The target is a predicted DNA modification methylase from Gammaproteobacteria.

Target sequence: MPPYADLEVYSNNPNDLSNMDYDNFKKAYFEIIKKSCDMLKDNRFACFVVGEVRDKKGNYYNFVGDTIQAFLEAGLSYYNEMILVNVCGTMPMRAATPFKGSRKIGKVHQNVLVFVKGNPKIAAEYCGDVDVYIPNEDN

Starting minibinder sequence: DSLEEFLEALKKRGFEPYSEEIKVSDGDLTVVLVNVRDPKKDRDFLLFLFFFDGKLFSFLLLSSDDFKD

This is the structural model for those sequences.
């Protein structure tokens, strides 16, 4: 089981970030991401876990897209993405109500964005040996 | 409180957070650096935890070896 599966529960709240002044937040967010990426050595991966956020009208801000753009502006390349799926015992009930009313799909996932600073082949060498777990059970 | 909840979740998963530092605080946006040890793999990693208005919304994971001094 991934070590951070339960940790994403805190970011799955549908009201998270819904009250922010997005334009001002976005400026500070881009600056912080730039500073963080400047601290990274060349030829390394950066892995960022992020979920999409809805505005007051219920539309996505495109927060995942803005995050990608922030890393691109910081000089990194968008290398991989993964979808981390959270399993919740009450999610079927929560998903049914919003879908019937507003056609919103229940959110059970986070996006894991992988960026590379420099050469991805060299960056892979620095990751070291990793035990690859391939589950035989697709749930 | 979200920071404490996140750190407790790490400890329950067998990770050992051993330091934390507020890296940037700009209005309602705060980034906290946490050094974490994975004793199973004898490795450290660095988390950047992104908080808005005190709530965790994203995090950045780096190997400690990937970080410039």
């Amino acid at each position: 089981m991934p070590p951070y599966a339960d940790l994403e529960v805190y970011s799955n709240n549908p009201n998270d970030l819904s009250n922010m002044d997005y334009d001002n937040f976005k400026k500070a967010y881009f600056e912080i991401i730039k500073k963080s990426c400047d601290m990274l050595k060349d030829n390394r991966f950066a892995c960022f876990v992020v979920g999409e956020v809805r505005d007051k009208k219920g539309n996505y801000y495109n927060f995942v897209g803005d995050t990608i753009q922030a890393f691109l502006e910081a000089g990194l390349s968008y290398y991989n993405e993964m979808i981390l799926v959270n399993v919740c015992g009450t999610m079927p009930m929560r998903a049914a109500t919003p879908f019937k009313g507003s056609r919103k799909i229940g959110k059970v996932h986070q996006n894991v964005l992988v960026f590379v600073k420099g050469n991805p082949k060299i960056a892979a060498e620095y990751c070291g040996d990793v035990d690859v777990y391939i589950p035989n059970e697709d749930n | 409180d979200s920071l404490e909840e996140f750190l407790e979740a790490l400890k329950k998963r067998g990770f050992e957070p051993y330091s934390e530092e507020i890296k940037v605080s700009d209005g309602d946006l705060t980034v906290v650096l946490v050094n974490v040890r994975d004793p199973k793999k004898d490795r450290d990693f660095l988390l950047f935890l992104f908080f808005f208005d005190g709530k965790l919304f994203s995090f950045l994971l780096l190997s400690s070896d990937d970080f410039k001094d």

All structures and changes in binding described here are computer predictions, not laboratory measurements.

Problem 1. The template, meaning the best design so far, is initially the starting binder, which has no reliable placement on the target. How does it fare with L60A + L62I, both in its fourth strand?

Solution. It ranks lower. Neither version docks convincingly, so no contacts explain the difference.

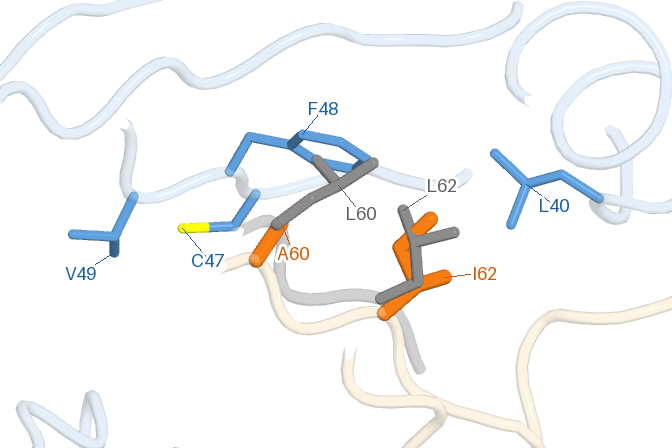
L60A + L62I near target Leu40, Cys47 and Phe48, old binder overlaid on the new pose; old side chains are gray, new ones orange and target residues blue. Throughout, dashed lines are the polar contacts of just the one model drawn; the description keeps to bonds found in a majority of the models.

Problem 2. What follows from F6N + L56I + F57I, in the binder's first helix and fourth strand, where no contacts are established?

Solution. A weaker binder is expected. Its position stays uncertain, and the swaps cannot be judged separately.

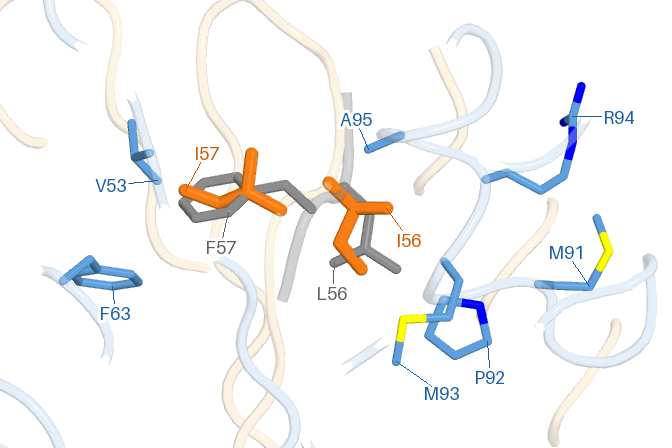
L56I + F57I near target Val53, Phe63 and Met91, old binder overlaid on the new pose.

Problem 3. D26F + F59Y alters the first and fourth strands of the same template. How does it rank?

Solution. Lower, again without a dependable binding mode to suggest why.

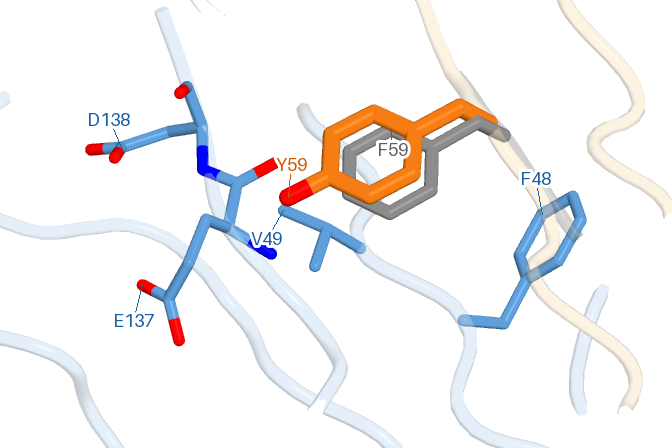
F59Y near target Phe48 and Val49, old binder overlaid on the new pose.

Problem 4. L10K + K68E adds a charge to the helix and reverses one in the tail, neither with known partners. What happens?

Solution. This trial ranks lower, and its placement is too doubtful to interpret.

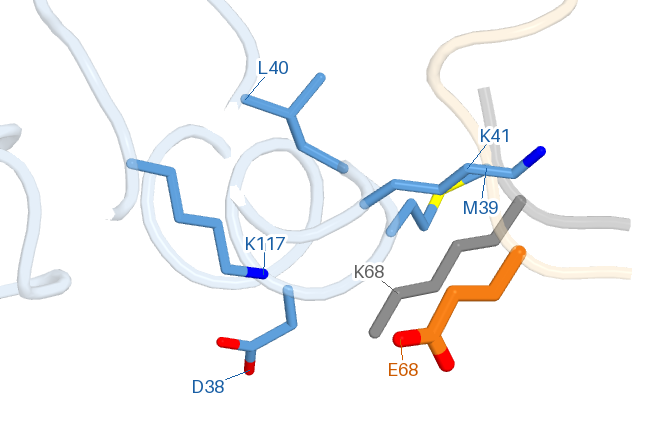
K68E near target Met39, Lys41 and Lys117.

Problem 5. F6I + D66S changes the helix and tail, also at positions without established contacts. What is the effect?

Solution. The design is expected to be a much stronger binder and becomes the template. It now docks in a defined way: binder Ile6 rests against target Leu7 and Tyr10, and binder Ser66 forms a main-chain hydrogen bond with target Lys41. Isoleucine may fit that hydrophobic patch better, or serine may help the tail settle; the trial cannot tell which.

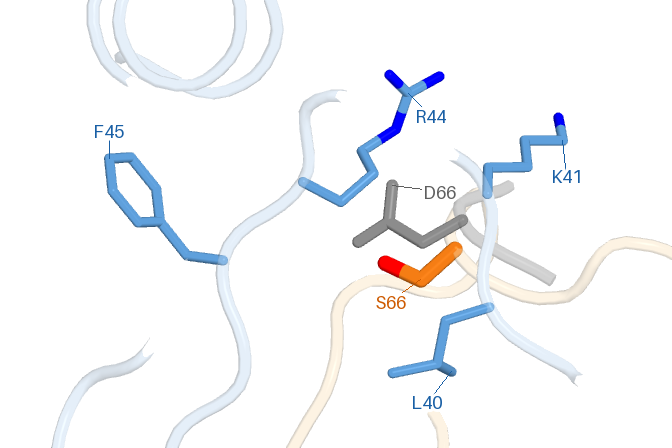
D66S near target Leu40, Lys41 and Arg44.

Problem 6. Binder Ser58 lies against target Phe48 and hydrogen-bonds to the backbone of target Val49, while binder Leu61 pairs its backbone with target Cys47. What does S58G + L61I do?

Solution. It ranks far lower. Ile61 keeps the pairing, but Gly58 only grazes the target strand. The binder shifts, and its helix loses contacts with target Asp6 and Tyr10. Glycine is the likelier cause, since it lacks a hydroxyl and tends to loosen strands.

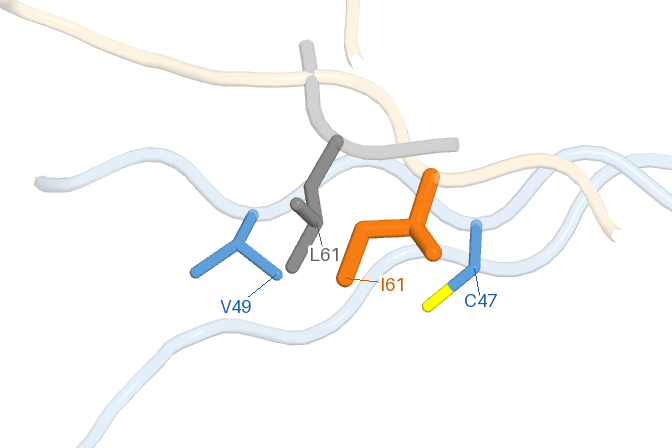
L61I near target Cys47 and Val49.

Problem 7. Binder Arg13 forms a salt bridge with target Asp6, and binder Phe52 touches target Leu17, Met20 and Phe25. Binder Lys68 lies along target Met39 to Lys41, near the like charge of Lys117. How does R13E + F52E + K68E fare?

Solution. Predicted binding is far weaker, with no settled placement. Glu13 would face a negative aspartate, a plausible source of repulsion, though the other swaps may contribute.

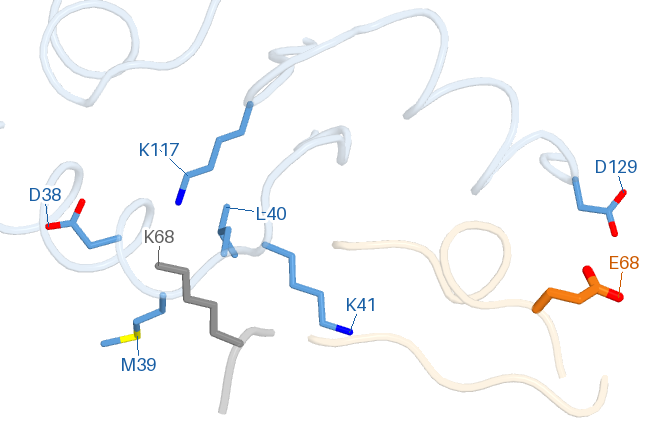
K68E near target Asp38, Lys41 and Lys117, variant overlaid on the template's pose.

Problem 8. Binder Leu60 sits against target Ala46, Phe48 and Phe71. What comes of R13L + L60V, which also replaces the partner of target Asp6?

Solution. The trial ranks far lower and no longer docks reliably. Leucine cannot make the salt bridge, and short, branched valine may underfill the hydrophobic site. Either could be responsible.

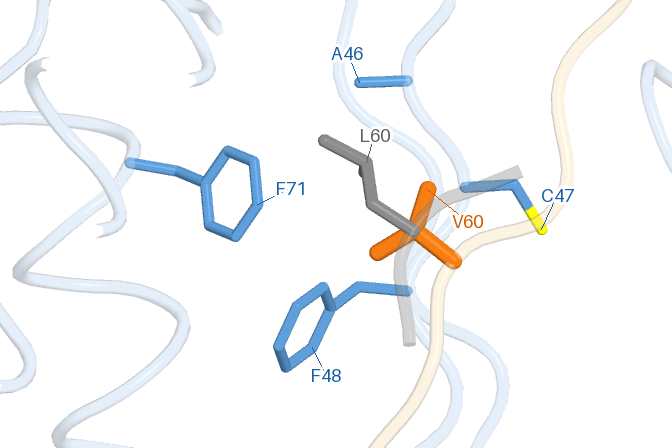
L60V near target Ala46, Phe48 and Phe71.

Problem 9. Binder Phe48 touches target Ser36 and Met39, and binder Leu56 touches target Tyr10 and Ser11. How does F48I + L56M + L60F rank, with a ring replacing the leucine beside target Phe48 and Phe71?

Solution. Far lower, and the defined binding mode disappears. All the swaps stay hydrophobic, so shape is the likely problem, perhaps crowding by Phe60.

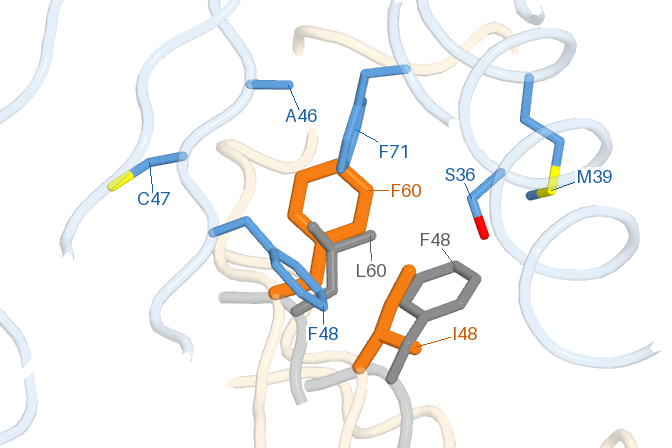
F48I + L60F near target Ser36, Met39, Phe48 and Phe71.

Problem 10. Binder Arg43, in the third strand, only brushes target Asp129. What happens with R43L + L60F?

Solution. A much weaker binder is expected, with its position again uncertain. Because Arg43 makes so little contact, suspicion falls on the bulk of Phe60.

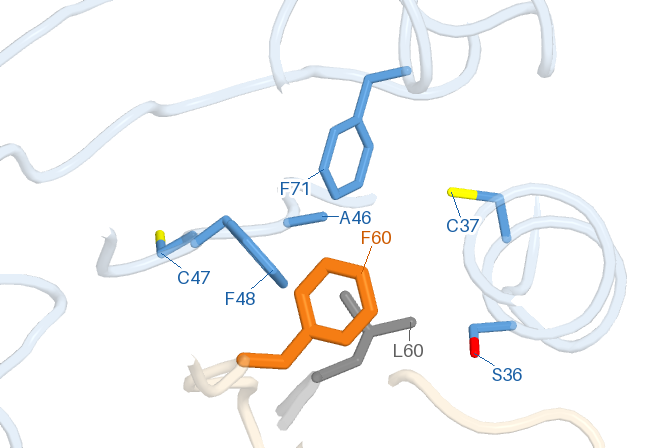
L60F near target Cys37, Ala46, Phe48 and Phe71.

Problem 11. Binder Phe57 nestles among target Leu17, Phe25, Tyr29 and Phe63, and binder Phe67 meets target Met39. What is the result of F57M + F67W?

Solution. It ranks far lower. Trp67 still meets Met39, but Met57 retains only Phe25 and Phe63. Elsewhere, binder Phe48 loses target Ser36 and Met39, while contacts appear with target Val50 and Arg44. Methionine probably fills the aromatic cluster less well than a ring, though tryptophan may share the blame.

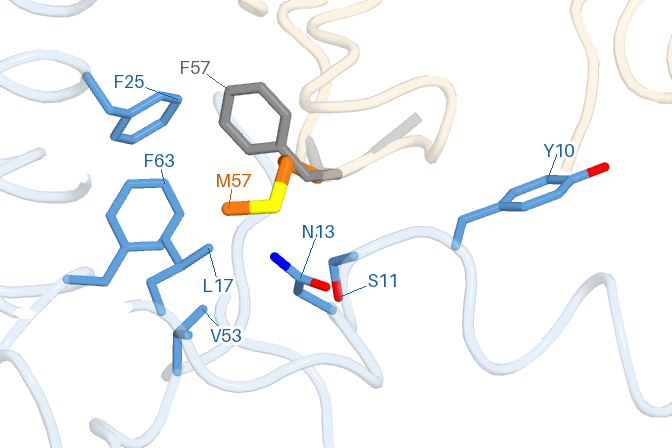
F57M near target Leu17, Phe25 and Phe63.

Problem 12. Binder Asp1 has no lasting contact with the target. How does D1R + L60F compare with the template?

Solution. Predicted binding drops sharply, and the docking becomes unreliable. Phe60 has now fared this way with different companion swaps, which strongly suggests that a rigid ring does not fit.

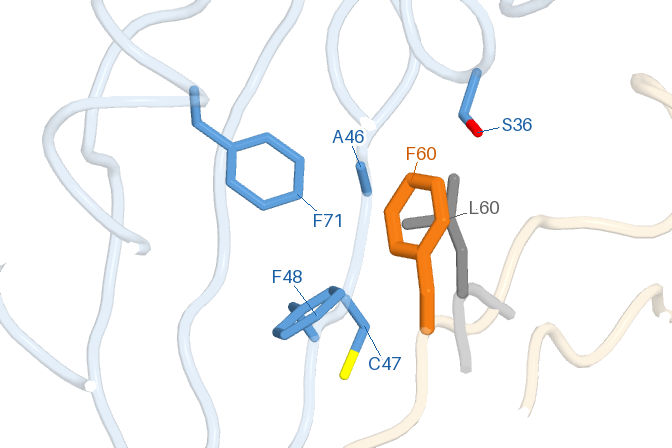
L60F near target Ala46, Phe48 and Phe71.

Problem 13. Binder Glu8 has no steady partner, binder Phe48 touches target Ser36 and Met39, and binder Leu61 pairs with target Cys47. What does E8N + F48L + L61I do?

Solution. It ranks higher and becomes the template. Ile61 keeps the backbone bond and adds contact with target Tyr4, while binder Phe67 reaches target Leu40. Asn8 remains unengaged, Leu48 merely skims target Ser36, and contacts with target Ser11 and Asp16 fade. Isoleucine's preference for strands and its new packing may explain the gain, but no swap is isolated.

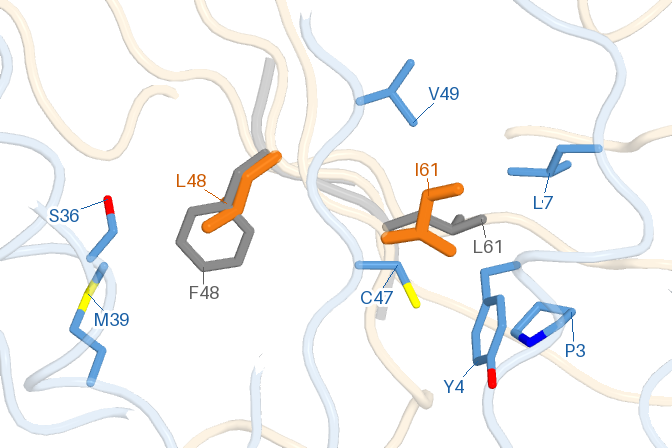
F48L + L61I near target Tyr4, Ser36, Met39 and Cys47.

Problem 14. Binder Phe50 touches target Ile32 and Phe48; binder Phe52, target Leu17, Met20 and Phe25; and binder Leu60, target Ala46 to Phe48 and Phe71. How does F50H + F52D + L60M fare?

Solution. The design is expected to be a weaker binder. His50 loses Ile32, Asp52 keeps only glancing contacts, and Met60 holds all but Cys47. Binder Ser58 also loses its hydrogen bond to target Val49, despite some added packing elsewhere. Polar histidine may suit the greasy surface around Ile32 poorly.

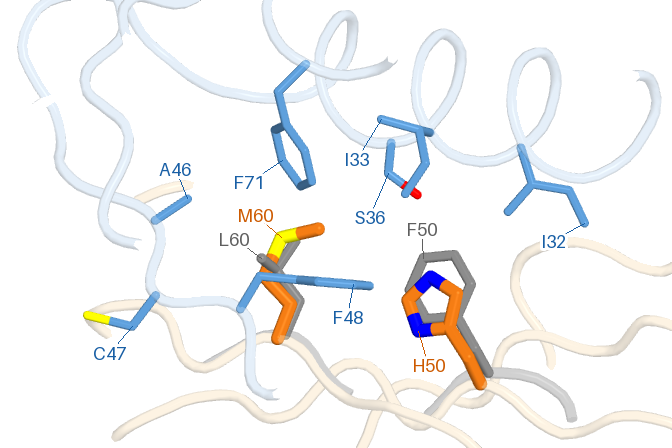
F50H + L60M near target Ile32, Phe48 and Phe71.

Problem 15. Binder Leu56 is now only in light contact with target Tyr10 and Ser11, and binder Leu60 occupies its usual hydrophobic site. What about L56I + L60M?

Solution. The ranking is about the same, so the template stays. Ile56 leans on Tyr10, Met60 reaches target Ala46, Phe48 and Phe71, and the binder's helix gains contact with target Pro3 and Leu7. Flexible methionine seems able to adapt to this site.

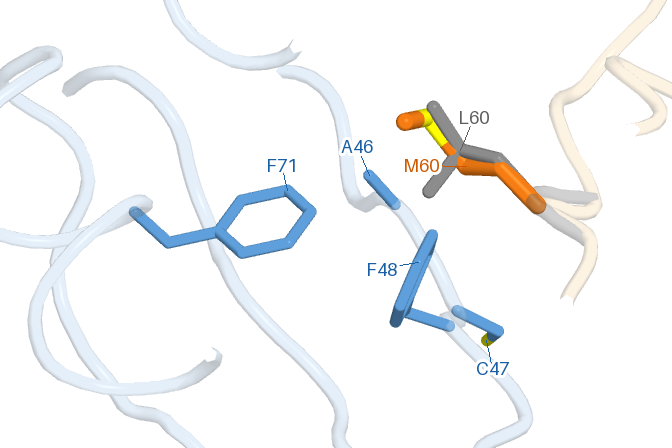
L60M near target Ala46, Phe48 and Phe71.

Problem 16. Binder Phe15, in a loop, grazes target Asp6. What follows from F15Q + L60E, whose second swap faces target Phe48 and Phe71?

Solution. It ranks far lower, with no trustworthy placement. Burying a charge among nonpolar side chains is costly, making Glu60 the likelier cause.

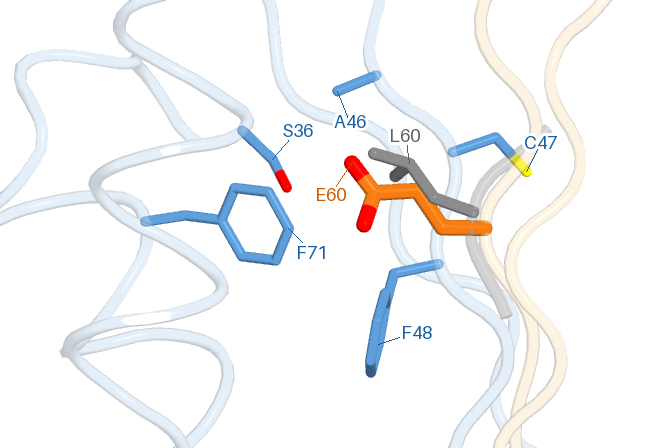
L60E near target Ala46, Phe48 and Phe71.

Problem 17. Binder Lys23 touches target Met39, binder Phe45 touches target Pro3, and binder Leu47 just reaches target Leu7. How does K23R + F45R + L47R rank?

Solution. Lower. Arg45 and Arg47 both form salt bridges with target Asp6; Arg45 also hydrogen-bonds to the Pro3 backbone, and Arg47 lies against target Leu7 and Tyr10. Arg23 loses Met39. The new contacts do not explain the decline, though clustering positive charges in place of hydrophobic residues may cost more than it returns.

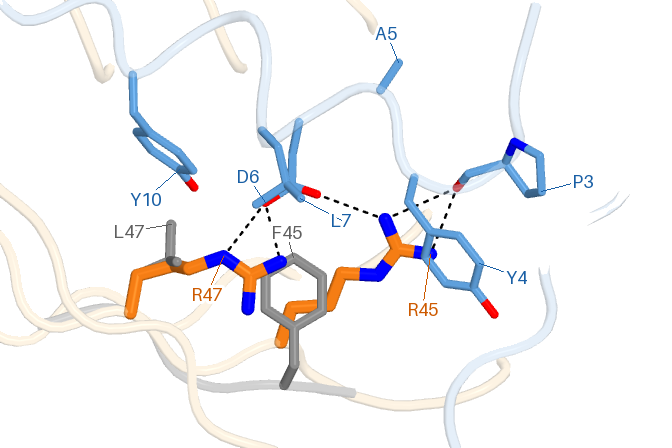
F45R + L47R near target Pro3, Asp6, Leu7 and Tyr10.

Problem 18. The template still has Phe52 against target Leu17, Met20 and Phe25, and Leu60 against target Ala46 to Phe48 and Phe71. What does F52D + L60M do?

Solution. A stronger binder is expected, and it becomes the template. Asp52 only skirts Leu17 and Phe25, and Met60 keeps Ala46, Phe48 and Phe71, so the contacts do not account for the gain. Trial 14 differs only by F50H, however, which shows that histidine there lowers the ranking in this background.

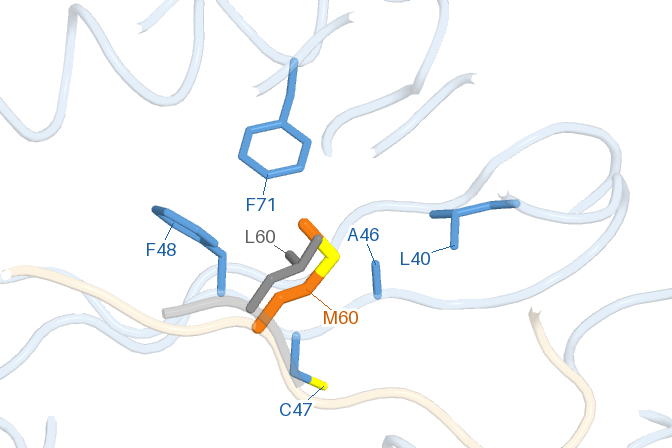
L60M near target Leu40, Ala46, Phe48 and Phe71.

Problem 19. Binder Lys40 has no regular partner, binder Phe57 touches target Phe25, Tyr29 and Phe63, and binder Phe67 touches target Met39 and Leu40. What is the effect of K40R + F57I + F67Y?

Solution. This trial ranks lower. Arg40 stays free and Tyr67 keeps its partners, but Ile57 misses Phe63, and binder Ser58 loses its hydrogen bond to target Val49. Packing gained at target Pro3, Tyr10 and Ile33 does not appear to compensate. As with methionine, a nonaromatic residue at 57 probably covers the cluster less fully.

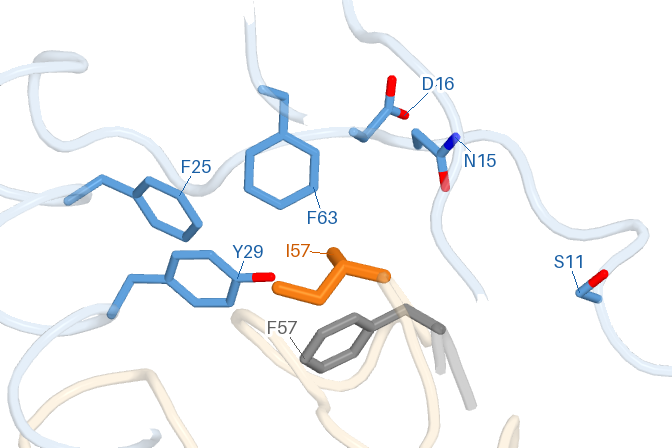
F57I near target Phe25, Tyr29 and Phe63.

The best design overall comes from trial 18. It carries F6I + E8N + F48L + F52D + L60M + L61I + D66S, ranks far higher than the start and has a confidently predicted interface.

Final sequence: DSLEEILNALKKRGFEPYSEEIKVSDGDLTVVLVNVRDPKKDRDFLLLLFFDDGKLFSFMILSSDSFKD

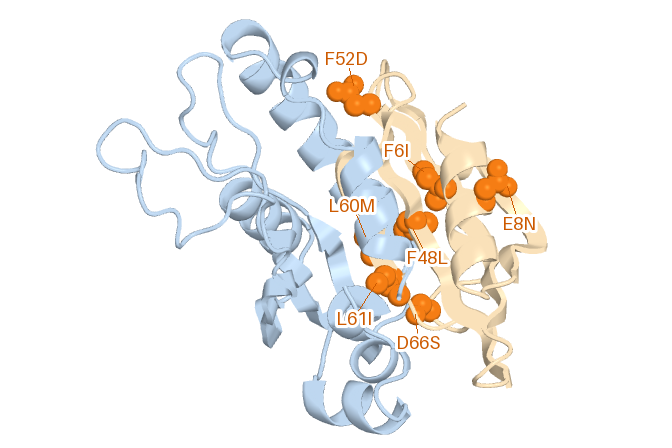
The final complex, with the target pale blue, the binder pale orange and side chains that differ from the start as orange spheres.

The predictions favor a binder whose fourth strand pairs with the target's, through backbone hydrogen bonds from binder Phe59 to target Val49 and from binder Ile61 to target Cys47. Along this strand, they favor phenylalanine at 57 for target Phe25, Tyr29 and Phe63, serine at 58 for the Val49 backbone, and hydrophobic residues at 59 and 61 for target Tyr4. Position 60 appears to need leucine or methionine against target Ala46, Phe48 and Phe71.

Around that core, binder Phe50, Val24, Leu29 and Val31 cover target Ile32, and binder Arg13 pairs with target Asp6. The binder's tail follows target Met39 to Lys41, with binder Asp65 bridging to target Arg44. Binder positions 48 and 52 can do without their rings.

The predictions argue most clearly against phenylalanine at binder position 60 and histidine at 50. With less certainty, because the swaps came in groups, they also disfavor a short or charged residue at 60, glycine at 58, losing Arg13 or the ring at 57, and crowding extra arginines around target Asp6.